Scientist: The target is a bacterial HicB family protein: MRYKGYTGVVELDEGQGVLFGRVAGLRDVITFQGASVAEAVRAFHESVDDYLDFCASRGEPPQKAYSGRLVVRIDPRLHGELAVRAEASRMSLNALIEKSLETAVRPPAAESPPPPAVKSRPRTKRATR

The starting binder is: QSLEEPFDEKIEEAIKRGLKYGEYVLAQVGDNYYKLIIMISNPENFMAIKISKEEYERLKAEQ

Colleague: All structures and binding effects here are computed predictions, not experimental measurements.

Scientist: What's the likely effect of serine in place of the binder's Met39?

Colleague: A loss in binding is predicted. This loop methionine rests against the target's Ile30, Ser47 and Asp50, and with serine no reliable bound arrangement emerges. Serine is probably too short to fill that space. The starting design remains our template, the best so far and the basis for each substitution.

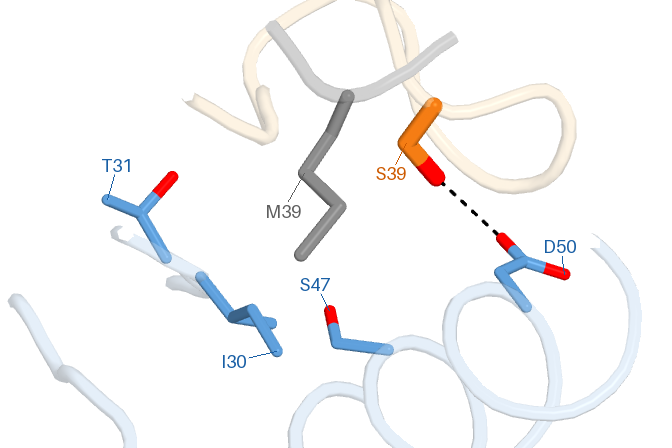
Serine in place of Met39 near target Ile30, Ser47 and Asp50, with the old side chain gray, the new one orange and target residues blue. Dashes in these pictures mark polar contacts in a single prediction; some don't hold up in repeat predictions, and the text doesn't count them.

Scientist: With methionine in place of Ile49, does the binder hold on any differently?

Colleague: Yes, it is predicted to hold less well. Ile49, on the third strand, meets the target's Asp28, Tyr51 and Phe54, whereas the variant's placement is uncertain. A rigid, branched side chain may suit that aromatic patch better than a flexible one.

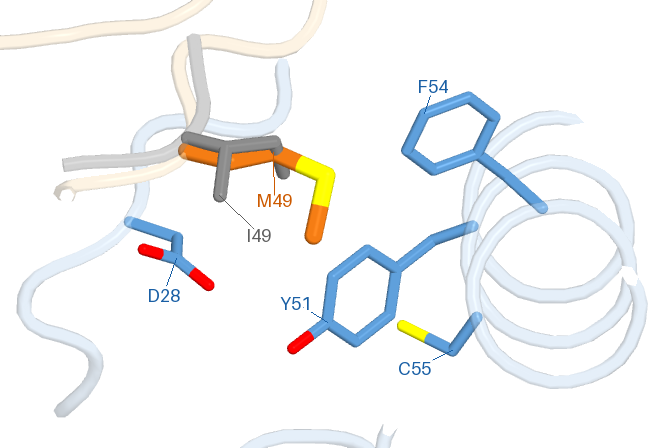
Methionine in place of Ile49, near target Asp28, Tyr51 and Phe54.

Scientist: Would you expect tyrosine in place of Ile37 to help engage the target?

Colleague: Yes, it is expected to help, and this becomes the template. Both side chains reach from the second strand to the target's Phe54, but tyrosine may offer a better, aromatic match. The binder also shifts, bringing its Phe46 against target Val29 and parting its Glu4 from target Phe20.

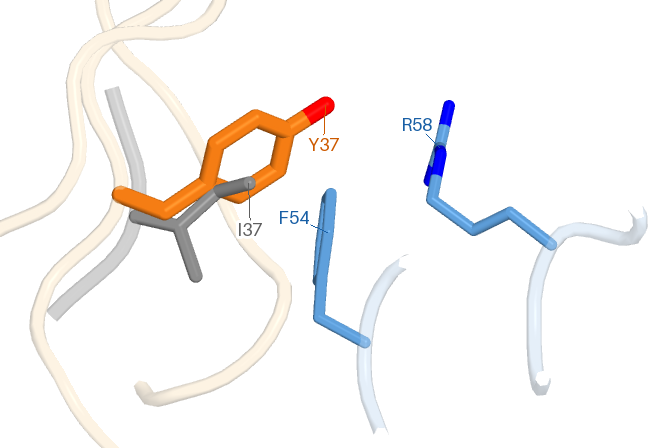
Tyrosine in place of Ile37, near target Phe54 and Arg58.

Scientist: How does glutamine in place of Phe46 affect the favourability of binding?

Colleague: It is predicted to go down. This third-strand position keeps its backbone hydrogen bonds to target Thr31 but loses the ring's packing against Val29 and Thr31, a plausible cause. As the binder moves, some contacts form elsewhere, while its neighbouring Asn45 and Ala48 lose others.

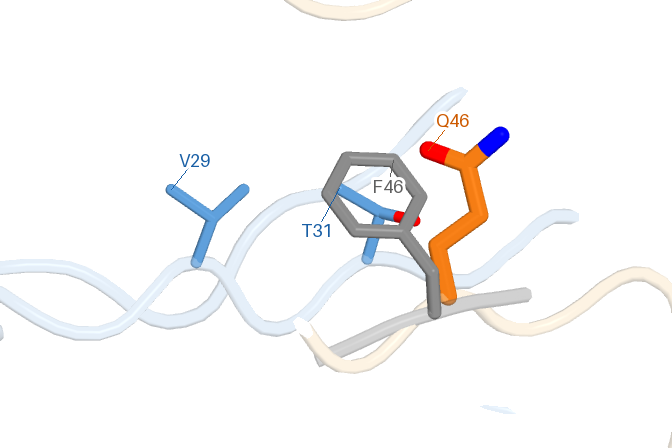
Glutamine in place of Phe46, near target Val29 and Thr31.

Scientist: What's the likely effect of arginine in place of Met47?

Colleague: A large loss in binding is expected. Met47 extends from the third strand onto the target's Tyr51 and Phe54, and the variant has no dependable docked position. Burying a charge against those rings probably costs too much.

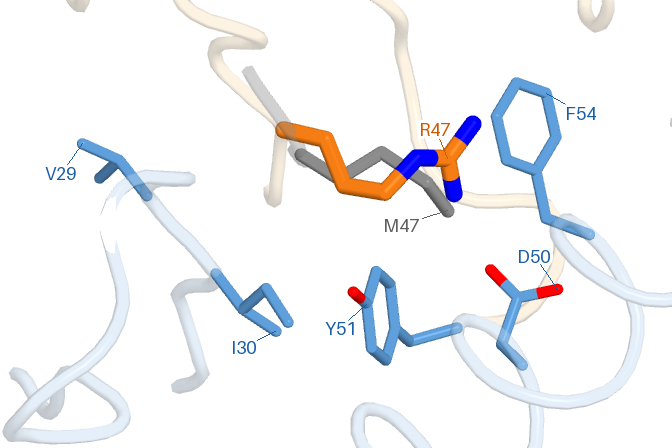
Arginine in place of Met47, near target Asp50, Tyr51 and Phe54.

Scientist: If we put isoleucine in place of Ala48, does the hold change?

Colleague: Yes, the predicted hold is far weaker. Ala48 touches target Val29 and pairs with it backbone to backbone, joining the third strand to a target strand. The variant cannot be placed with confidence, perhaps because the extra bulk keeps the strands apart.

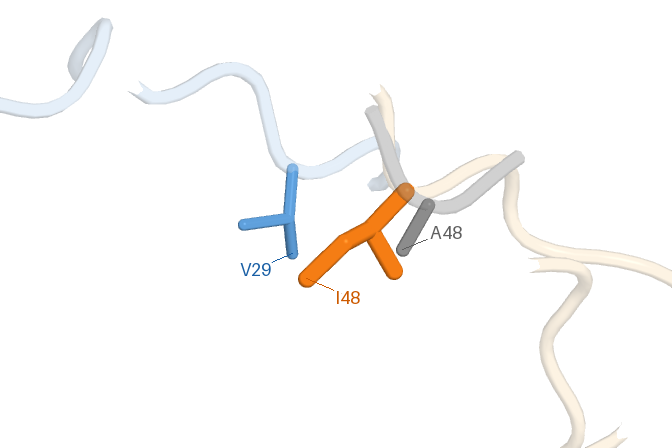
Isoleucine in place of Ala48, overlaid on the template's pose beside target Val29.

Scientist: Would serine in place of Glu5, arginine in place of Lys35 and aspartate in place of Asn45 together help engagement?

Colleague: No, they are expected to hinder it greatly. Glu5, in the first helix, has no lasting partner, and Lys35, on the second strand, sits near the similarly charged target Arg58. The loop residue Asn45 lies against target Thr31 and Phe32 and hydrogen-bonds to the Gln33 backbone. No convincing complex emerges for the variant. Aspartate may fail to replace asparagine as a hydrogen-bond donor, but the three effects cannot be separated.

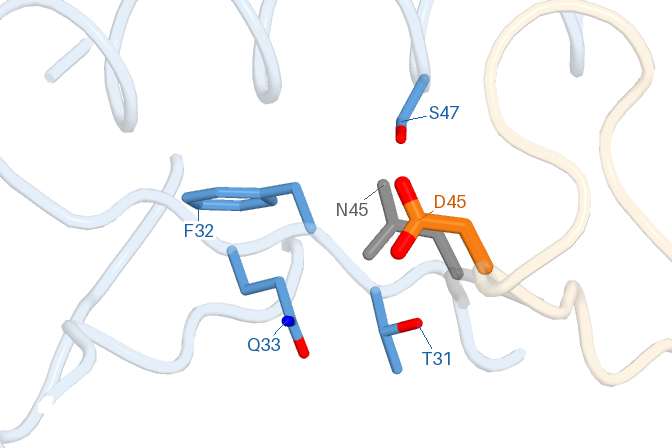
Aspartate in place of Asn45, overlaid on the template's pose near target Thr31, Phe32 and Gln33.

Scientist: How is the favourability of binding affected by glutamate in place of Lys50?

Colleague: It is predicted to rise, and this variant becomes the template. The third-strand position still lies against target Arg27 and keeps its backbone hydrogen bond to Asp28. Glutamate adds a salt bridge with Arg27, which probably outweighs the lost contact between binder Phe46 and target Val29.

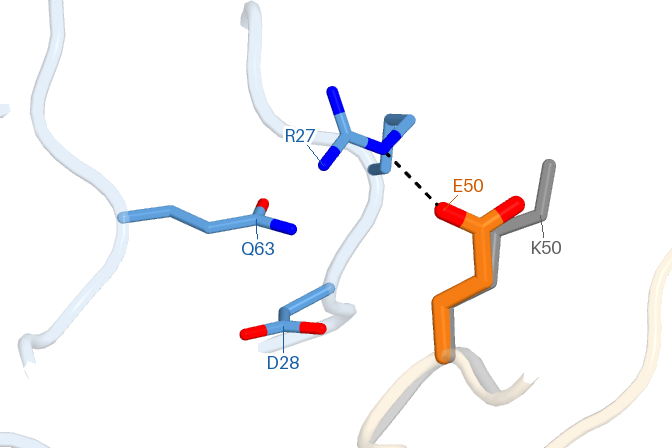
Glutamate in place of Lys50, near target Arg27 and Asp28.

Scientist: What's the likely effect of alanine in place of Phe46?

Colleague: A large loss in binding is predicted. Alanine still touches target Thr31 and keeps the backbone hydrogen bonds. Elsewhere, binder Met47 gains contact with target Ile30, and binder Ile40 stops resting on target Asp50. These small changes don't explain so large a drop.

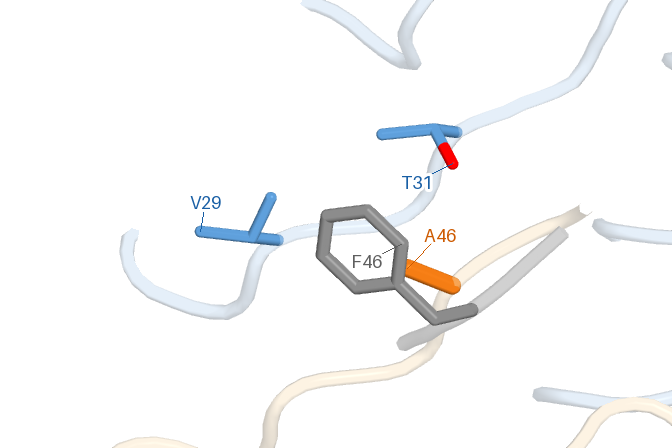
Alanine in place of Phe46, near target Val29 and Thr31.

Scientist: With histidine in place of Asn45, does the binder hold on differently?

Colleague: Yes, it is expected to lose some hold. Histidine preserves the loop's contacts with target Thr31 and Phe32 and its bond to the Gln33 backbone, even adding packing against Gln33. The contacts leave this loss unexplained.

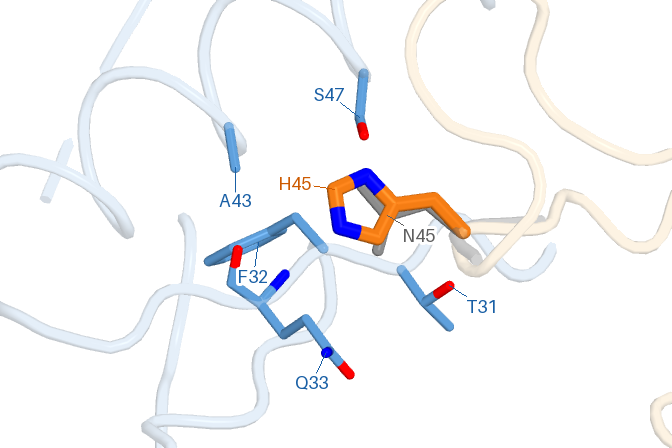
Histidine in place of Asn45 near target Thr31, Phe32 and Gln33, with the template overlaid on the new pose.

Scientist: Would you expect glutamate in place of Tyr34 to help engagement?

Colleague: No, it is predicted to hinder it severely. Tyr34, on the second strand, only grazes the target's Arg27 and Val29, yet the variant finds no trustworthy position on the target. The ring may support the binder's own fold, though that is an inference.

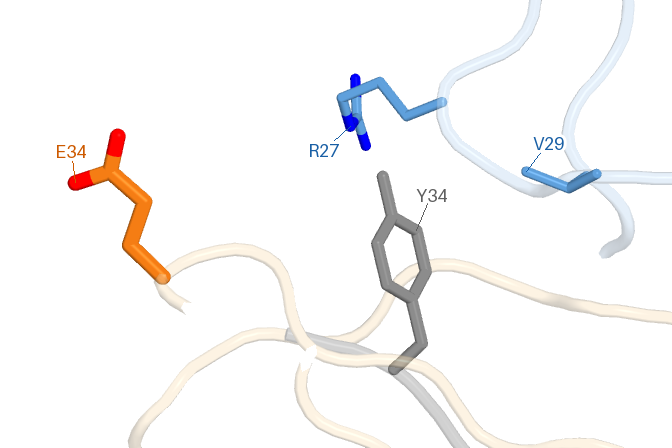
Glutamate in place of Tyr34, overlaid on the template's pose near target Arg27 and Val29.

Scientist: What happens to the favourability of binding with phenylalanine in place of Met47?

Colleague: It falls in the prediction. The ring keeps contact with target Tyr51 and Phe54 and also reaches Ile30. However, binder Met39 loses its own contact with Ile30, and binder Asn45 loses its bond to target Gln33. The stiffer ring may disturb the nearby loop.

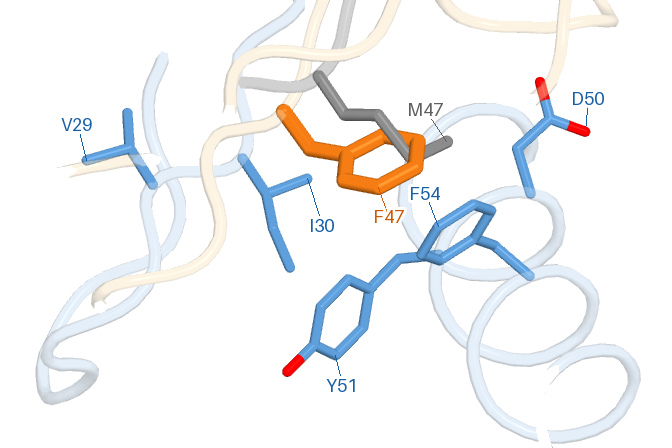
Phenylalanine in place of Met47, near target Ile30, Tyr51 and Phe54.

Scientist: What's the likely effect of asparagine in place of Ser41?

Colleague: Binding is predicted to weaken. Both residues hydrogen-bond from this loop to target Asp50 through backbone and side chain. Asparagine, though, leans on Asp50 instead of target Glu46, and the binder shifts. The smaller serine probably fits better against this helix.

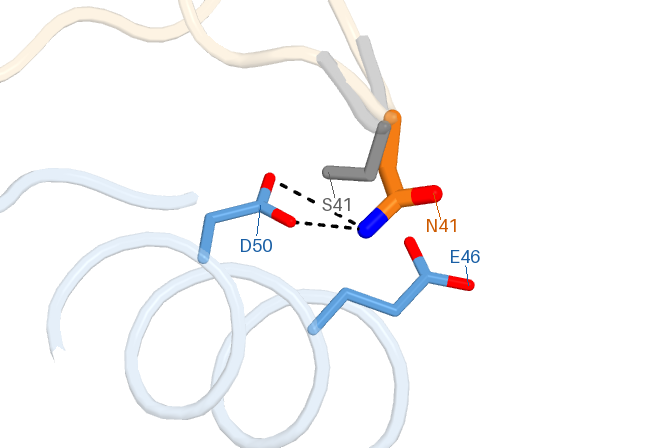
Asparagine in place of Ser41 near target Glu46 and Asp50, with the template overlaid on the new pose.

Scientist: If we put glutamate in place of Leu3, is the hold any different?

Colleague: Not really; it is predicted to be about the same, so the template stays. This first-helix position gives up its contacts with target Glu11 and Phe20. The binder repositions, its Glu12 forming a salt bridge with target Arg123 and its own Val29 and Tyr34 meeting target Pro116, which may compensate.

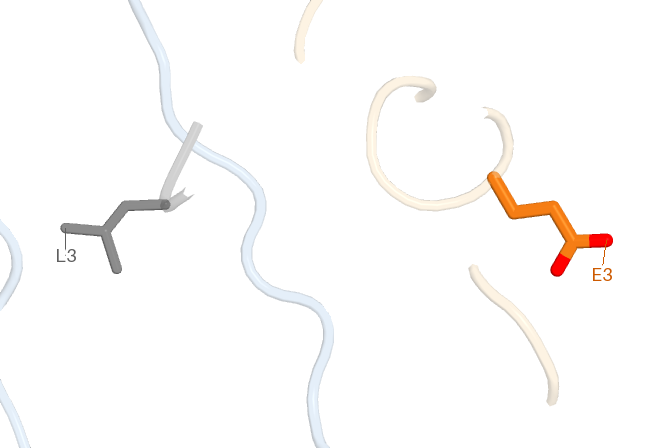
Glutamate in place of Leu3, with the template overlaid on the new pose and no target residue close enough to draw.

Scientist: Would leucine in place of Phe7 help the binder engage?

Colleague: Yes, it is expected to, and this becomes the template. Phe7, in the first helix, sits against target Val29, which leucine only brushes. The binder shifts, and its Ile49 loses contact with target Asp28. The gain isn't evident from these contacts.

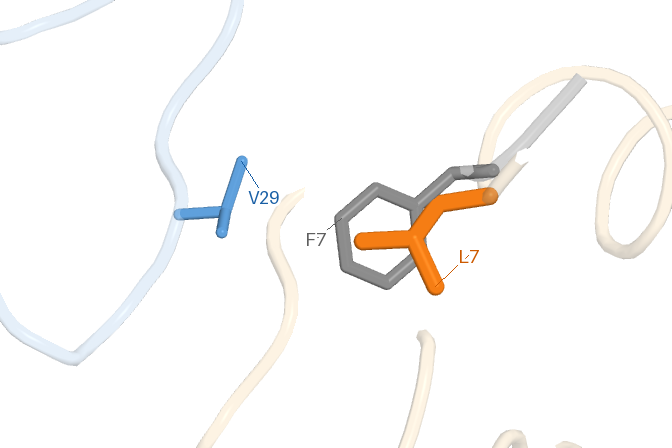
Leucine in place of Phe7, near target Val29.

Scientist: How does binding favourability respond to arginine in place of Asp8, lysine in place of Ile40 and lysine in place of Glu44?

Colleague: It is predicted to go up, and all three enter the template. In the first helix, Arg8 skims target Phe20, where Asp8 had no stable contact. In the loop, a backbone hydrogen bond from Lys40 replaces Ile40's packing against target Asp50, and Lys44 bonds to target Gln33 through its backbone rather than its side chain. The binder resettles, with Leu3 and Leu7 against target Val29 and Glu4 in a salt bridge with target Arg22. Added positive charge may suit the site's acidic residues, but no single substitution can take the credit.

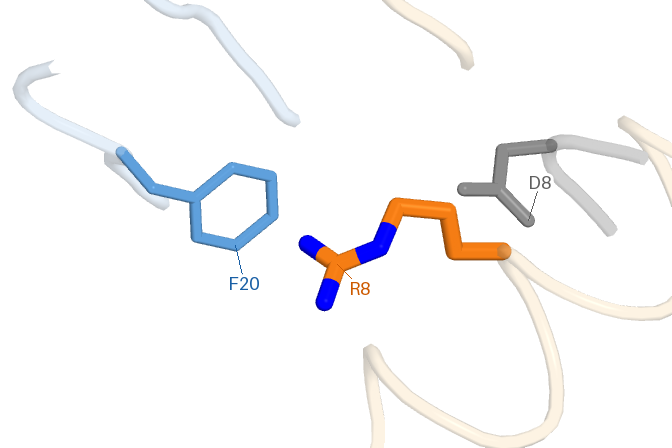
Arginine in place of Asp8, near target Phe20.

Scientist: What's the likely effect of serine in place of Phe46?

Colleague: A loss in binding is expected. Serine keeps the backbone bonds to target Thr31 and trades packing there for another hydrogen bond. The binder's Met39, Lys44 and Met47 also lose contacts with target Ile30, Gln33 and Asp50, respectively. With glutamine and alanine also faring worse, the large ring seems to matter.

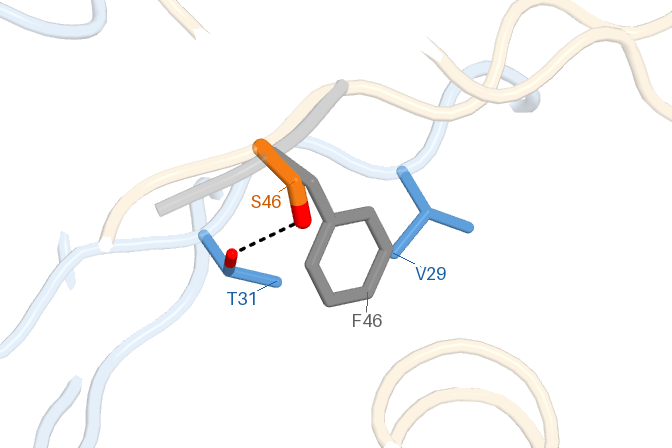
Serine in place of Phe46, near target Val29 and Thr31.

Scientist: Which design comes out best overall?

Colleague: The one carrying Leu7, Arg8, Tyr37, Lys40, Lys44 and Glu50. Its interface is confidently modelled, and it is predicted to bind far better than the start: QSLEEPLREKIEEAIKRGLKYGEYVLAQVGDNYYKLYIMKSNPKNFMAIEISKEEYERLKAEQ

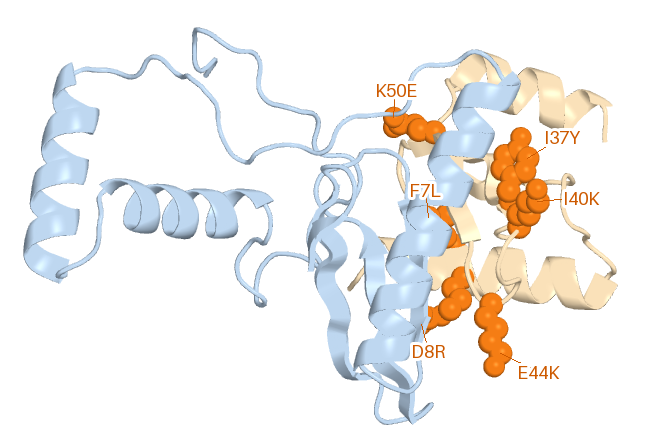
The whole final complex, with the target pale blue, the binder pale orange and side chains that differ from the start as orange spheres.

Scientist: So what does this target want from a binder?

Colleague: The predictions favour a strand that pairs with the target's Val29 and Thr31, with an aromatic ring at binder position 46 and a small alanine at 48. The target's Tyr51 and Phe54 are best covered by flexible Met47 and branched Ile49, with Tyr37 also against Phe54. In the binder's loop, they favour the long, nonpolar Met39 against target Ile30, the small Ser41 bonding to target Asp50, and Asn45 bonding to the target's Gln33 backbone.

Around that core, they favour glutamate at binder position 50 opposite target Arg27, leucine at 7, and the basic residues at 8, 40 and 44 as a group. Position 3 tolerates glutamate. They argue against charge or a rigid ring at 47, extra bulk at 41 or 48, shortening Met39, and removing the rings of Phe46 or Tyr34.